Target, the acyl-CoA thioester hydrolase YciA from Gammaproteobacteria: MAAILAKEVAHGRVVTVRVDGMTFLRPVAVGDVVCCYARCVKRGNTSVTVNIEVWVKKVSSEPIGQRYKATEALFIYVAVDPQGKPRAIPVE

Starting design, a 94-residue minibinder: DKYRKIIAAIEEGLSLIVALAAEEGLDVEVEVEVEIFEPEEGEEPEVDFEVEYEIELSEDVKEALERFEEALREVVSEEGGLNLYIRFIIRPRQ

Computed backbone of the complex, before any changes:
């Protein structure tokens, strides 16, 4: 699934180099609200690091009304040209 | 645990959208709220998407978001038995 999604979404413009993450093993239940927050936290000459936080708000399961961080991950991408070689990213 | 696959797909898709925007020189933040509920017995599962753009994105990034939406629908369809309401907010990081 992840490999297919990267191909379809990125059109070969970026490739995934590394994913670093922490997963808190807590269940997500039907009726909960999942909030995901994504932002660029580092931009190198050819790379972009994106932070993803996923939070769950308990609505239908105990403890009701609490939020917890389900995952936090860093996705590191490298921009590539049509030949698959690293390519410079416009400056911040 | 069907939620894990869906959440993983959302994580990857969002990170890709942010990365593609950054690759074009745009610094964006993406917030997604996902409401998960089961359809009643006999009802067809559905996925409802709402996207709010607070920044002008290139056609390439918008097309990538459309493809992400389609891919996510496939993941949800494969897991079965879920209704999702998904709201994306894409805003400039200021």
């Amino acid at each position: 699934m992840a490999a297919i999604l990267a191909k379809e979404v990125a059109h070969g413009r970026v490739v995934t180099v590394r994913v670093d993450g922490m997963t808190f093993l807590r269940p997500v239940a039907v009726g909960d609200v999942v909030c995901c927050y994504a932002r660029c936290v580092k931009r190198g000459n050819t790379s972009v690091t994106v932070n993803i936080e996923v939070w769950v708000k308990k609505v239908s399961s105990e403890p009701i009304g609490q939020r917890y961080k389900a995952t936090e991950a860093l996705f590191i991408y490298v921009a590539v040209d049509p030949q698959g070689k690293p390519r410079a990213i416009p400056v911040e | 645990d069907k939620y894990r696959k869906i959440i993983a797909a959302i994580e990857e898709g969002l990170s890709l959208i942010v990365a593609l925007a950054a690759e074009e020189g745009l610094d964006v933040e993406v917030e997604v709220e996902v409401e998960i509920f089961e359809p009643e017995e006999g009802e067809e599962p559905e996925v409802d998407f709402e996207v709010e753009y607070e920044i002008e994105l290139s056609e390439d990034v918008k097309e990538a978001l459309e493809r992400f939406e389609e891919a996510l629908r496939e993941v949800v369809s494969e897991e079965g038995g879920l209704n999702l309401y998904i709201r994306f907010i894409i805003r400039p990081r200021q």

The binder's first helix lies across a largely hydrophobic target sheet that includes V50, I52, F75 and Y77. Its first strand pairs with the target's backbone from G31 to A38, and its second helix meets the target around L5 to R13. All structures and changes in binding here come from computation, not experiment.

Mutations are always in the binder. Each trial is compared with the template, the best design so far.

## Trial 1: positions 11, 14 and 41

What happens with E11→M and L14→M in the first helix, plus E41→P in a loop?

Result: The modelled interaction gets stronger, and this becomes the template. M11 gives up glutamate's hydrogen bond to target T71 but packs against it, adds target M22, and keeps target I52, V54 and F75. Removing a charge from such greasy surroundings plausibly helps. M14 extends leucine's contact with target A38 to C36 and Y37, while position 41 stays off the interface. No mutation can be credited alone.

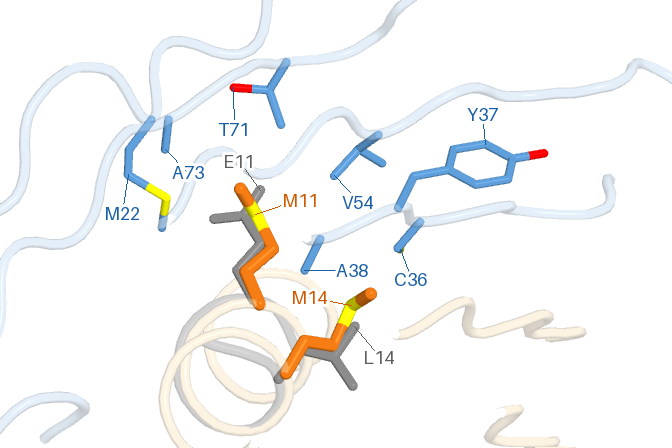
E11→M and L14→M near target M22, C36, Y37, A38, V54 and T71, with old side chains gray, new ones orange and target residues blue. Only one of the repeated predictions is pictured each time, with dashes for its possible hydrogen bonds; some don't hold up in repeat predictions, and the text doesn't count them.

## Trial 2: positions 16, 63 and 93

How do L16→I, E63→K and R93→K fare together?

Result: They are predicted to be tolerated, without gain, so the template stays. Like leucine, I16 rests on target V9 and Y77, and it also touches A6. K63 has no lasting partner, and K93 retains arginine's hydrogen bond to the backbone of target C40.

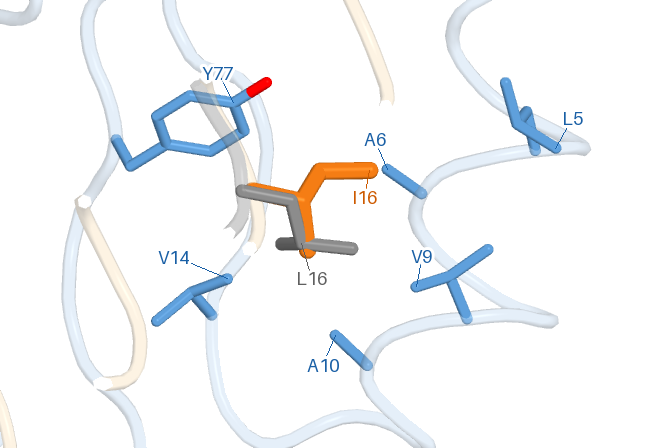
L16→I beside target A6, V9 and Y77.

## Trial 3: positions 8, 12 and 62

What about A8→I, E12→H and K62→R?

Result: The calculation shows no preference. I8 reaches target M22 and F24, where alanine only grazed M22. H12 keeps glutamate's packing on target A2 and F75 and adds L5, but drops a hydrogen bond to the A6 backbone. R62 remains clear of the target. The extra packing brings no net predicted benefit.

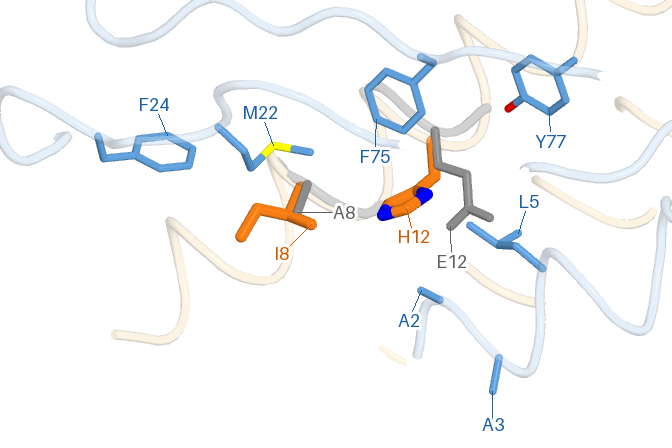
E12→H and A8→I with target A2, L5, M22, F24 and F75.

## Trial 4: position 35

Does reversing a strand residue's charge, E35→K, matter?

Result: Affinity is expected to stay about the same. Glutamate brushed target D32 and V33, whereas lysine settles against V33. It forms no salt bridge with D32, which may be why the charge matters little.

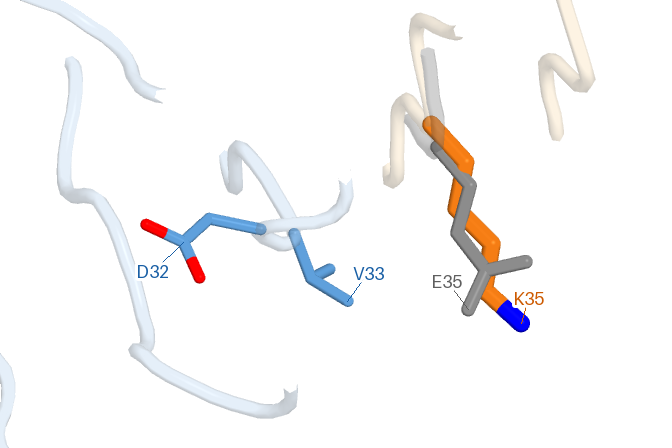
E35→K next to target D32 and V33.

## Trial 5: position 93

What does R93→K do by itself, near the binder's C-terminus?

Result: This is predicted to be tolerated, and the template stands. Lysine loses both the packing against target R39 and the close approach of like charges, perhaps an even trade. The hydrogen bond to target C40's backbone survives.

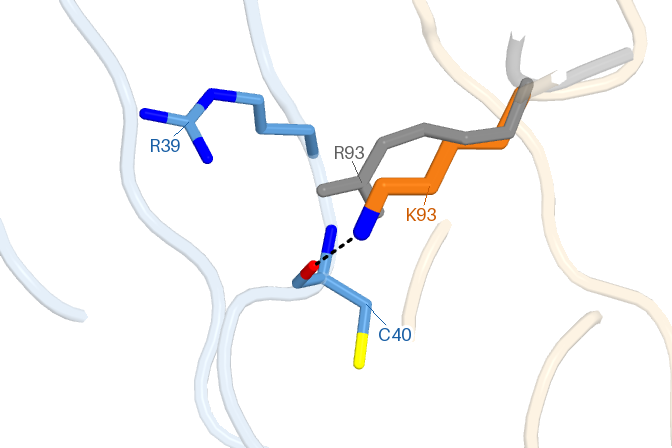
R93→K near target R39 and C40.

## Trial 6: position 23

How does the design respond to E23→A, late in the first helix?

Result: The mutation is predicted to be advantageous and joins the template. Glutamate formed salt bridges with target R13 and R87, while alanine has only a backbone hydrogen bond to R87. Elsewhere, binder L16 gains target A6, binder D60 packs against target R13, and binder R67 bonds to target V9's backbone.

The contacts do not fully explain this. Exposed salt bridges often contribute little because water competes for the charges, and the smaller side chain may let both helices settle.

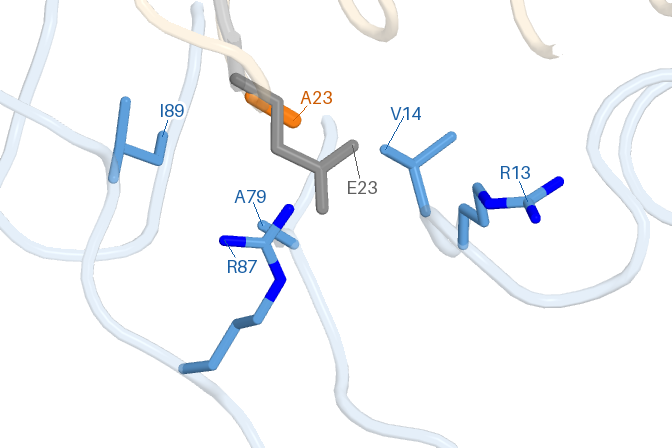
E23→A with target R13, V14, R87 and I89.

## Trial 7: positions 9, 16 and 60

What follows from A9→I, L16→R and D60→E?

Result: The modelled interaction is essentially unchanged. R16 exchanges leucine's packing on target A6 and V9 for hydrogen bonds to target T16 and the V14 backbone, while staying against Y77. Those polar partners may compensate for introducing a charge. E60 loses the salt bridge to target R13 but packs along H11 to R13, and I9 finds no steady partner.

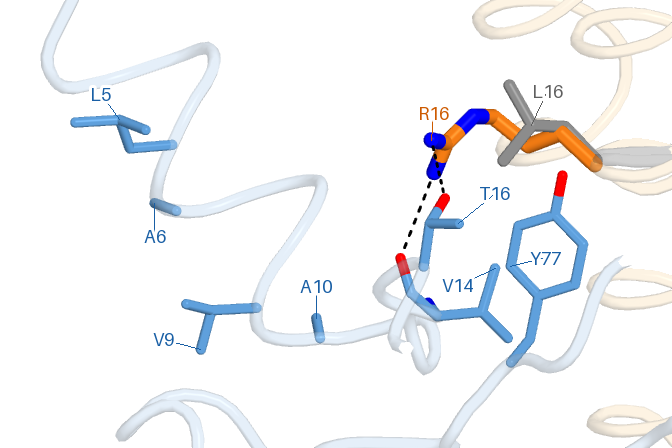
L16→R among target A6, V9, V14, T16 and Y77.

## Trial 8: positions 15, 22 and 93

What is the effect of S15→L, A22→G and R93→M?

Result: The set is expected to reduce affinity and is dropped. L15 touches the same hydrophobic residues as serine but cannot make its hydrogen bond to target Y77. G22 loosens contact with target V48, and glycine generally destabilizes helices. M93 packs on target R39 without bonding to C40. Any of these could contribute.

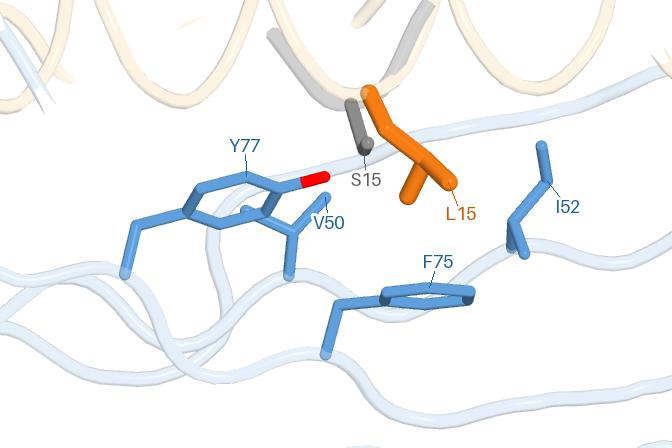
S15→L against target V50, I52, F75 and Y77.

## Trial 9: positions 9, 24 and 93

Where do A9→I, E24→Q and R93→N take the design?

Result: The calculation disfavors them, so the template remains. N93 loses steady contact with the target, including the bond to C40. Q24 skims target P90 just as glutamate did, and I9 again has no partner. Since A9→I appeared in a tolerated set, the shortened side chain at 93 is a reasonable, unproven suspect.

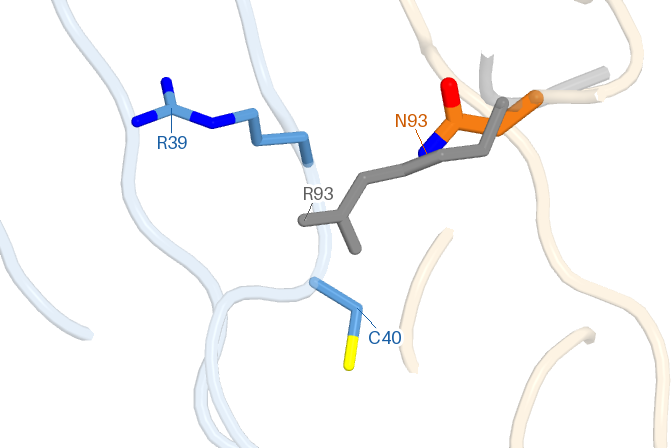
R93→N near target R39 and C40.

## Trial 10: positions 22, 30 and 31

How do A22→L in the helix and V30→T and E31→F in the strand perform?

Result: They are predicted to be neutral. L22 adds target C40 and R43 to alanine's contact with V48, and F31 adds target C35 to glutamate's contact with Y37. T30 preserves the backbone pairing with target A38. Again, broader contact does not improve the prediction.

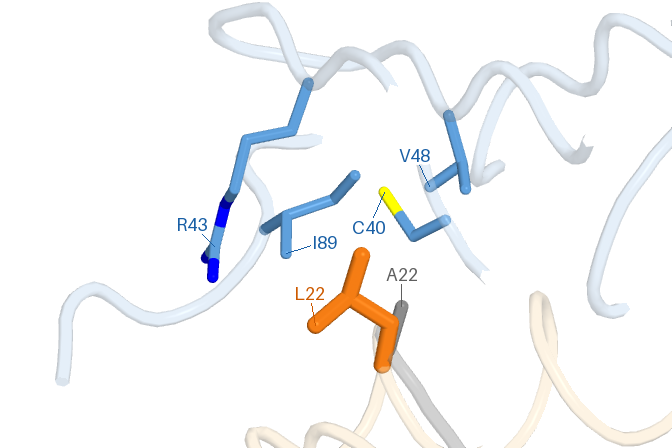
A22→L beside target C40, R43 and V48.

## Trial 11: position 11

What if an aromatic ring goes into the first helix, with M11→F?

Result: It is predicted to be damaging, and methionine stays. F11 keeps most of methionine's partners, trading target T71 for C36. However, binder I7 loses target V34 and V54, and binder S15 loses target I52. The rigid ring probably displaces its neighbors where flexible methionine fits among them.

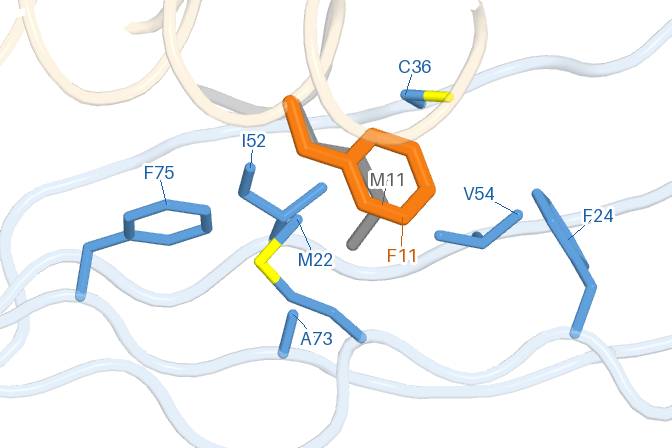
M11→F among target M22, C36, I52, V54 and F75.

## Trial 12: position 22

What does A22→V do alone?

Result: Predicted affinity holds level, and alanine is retained. Like leucine, valine reaches target C40 and R43 as well as V48. This spot seems to have room for a larger hydrophobic group without rewarding it.

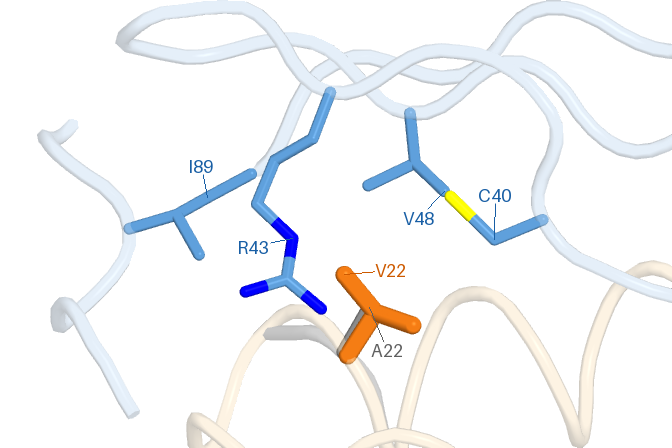
A22→V beside target C40, R43 and V48.

## Trial 13: positions 4, 8 and 12

How do R4→S, A8→L and E12→S play out along the first helix?

Result: The modelled interaction gets weaker, so none is kept. S4 only grazes target F24, against which arginine packed. S12 largely gives up glutamate's contacts with target A2, L5, A6 and F75. L8 reaches target M22 and F24, as isoleucine did in a tolerated set. The serines are therefore the likelier cause, perhaps being too short to cover these surfaces.

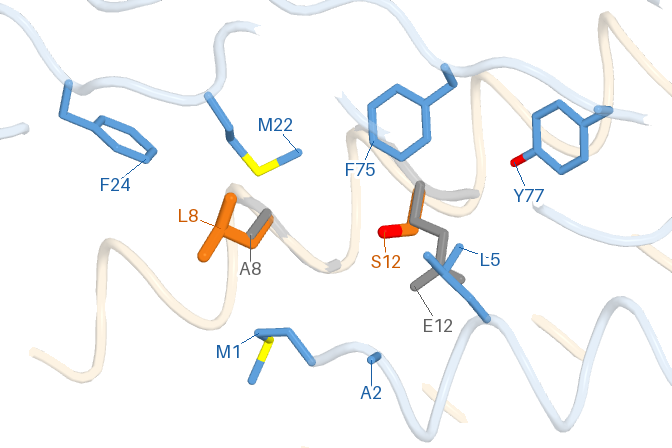
E12→S and A8→L with target A2, L5, M22, F24 and F75.

## Trial 14: position 1

Does D1→H, at the N-terminus, change anything?

Result: The calculation is indifferent. That is consistent with neither residue making lasting contact with the target.

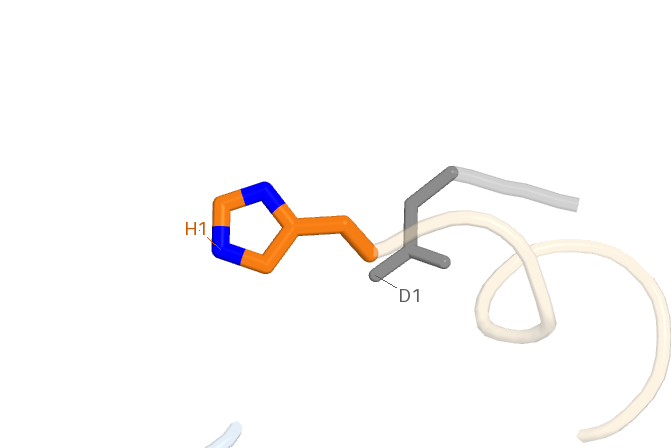
D1→H, with no target residue close enough to draw.

## Trial 15: position 38

And E38→V, in a loop?

Result: It is predicted to be tolerated but offers no advantage. Glutamate only brushed target V30, and valine makes no steady contact, so little seems to be at stake.

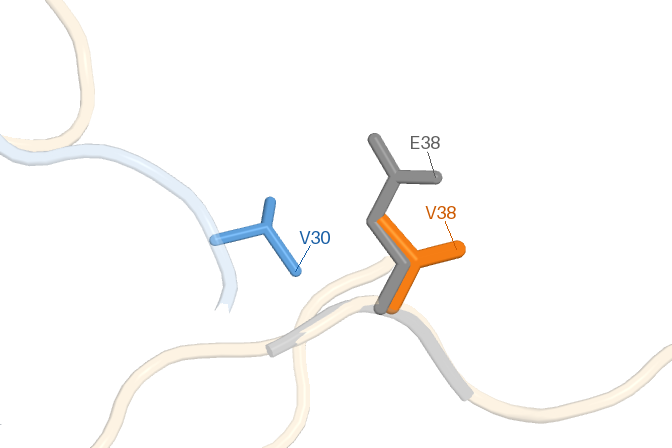
E38→V near target V30.

## Trial 16: positions 14, 30 and 78

What comes of M14→W, V30→M and E78→M?

Result: This combination is disfavored by the calculation. Methionine at 14 lay against target C36, Y37 and A38, but tryptophan only skims C36, A38 and I52. M30 keeps the backbone pairing with target A38, and M78, in the second helix, grazes target M1. A poor fit for the bulky ring is plausible, though it is not tested alone.

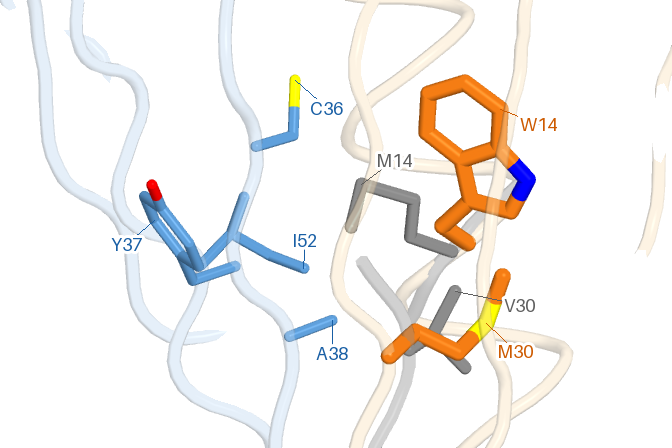
M14→W and V30→M with target C36, Y37, A38 and I52.

## What the target wants

The best design comes from trial 6 and carries E11→M, L14→M, E23→A and E41→P: DKYRKIIAAIMEGMSLIVALAAAEGLDVEVEVEVEIFEPEPGEEPEVDFEVEYEIELSEDVKEALERFEEALREVVSEEGGLNLYIRFIIRPRQ

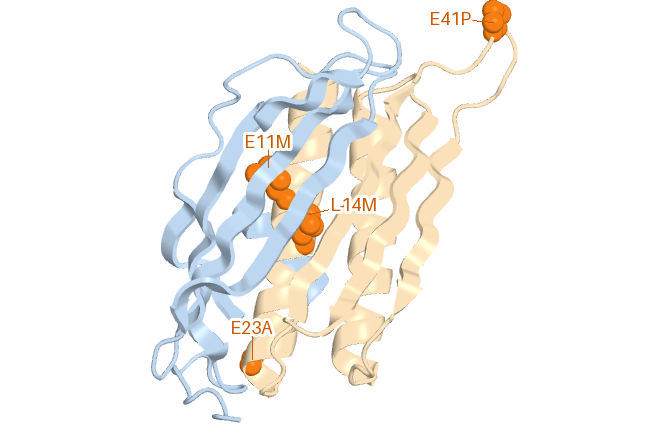
The final complex, with the target pale blue, the binder pale orange and side chains that differ from the start as orange spheres.

The predictions favor a first helix that covers the target's hydrophobic sheet with flexible side chains. The preferred design has methionine at binder position 11, facing target M22, I52, V54 and F75, and at 14, along target C36 to A38. Binder I7, V18 and L20 extend that packing, while binder residues 30, 32, 34 and 36 pair with the target through their backbones. At binder position 23, alanine is favored over glutamate despite the nearby target arginines.

On less certain evidence from combined mutations, the predictions favor keeping binder S15 for its bond to target Y77, side chains longer than serine at 4 and 12, and arginine or lysine at 93 to reach target C40. Binder position 16 accepts leucine, isoleucine or arginine, and 22 accepts alanine, valine or leucine.

The clearest thing the predictions argue against is phenylalanine at binder position 11. Tryptophan at 14 and glycine at 22 are also suspect, and extra bulk at 8, 22 or 31 shows no computed benefit.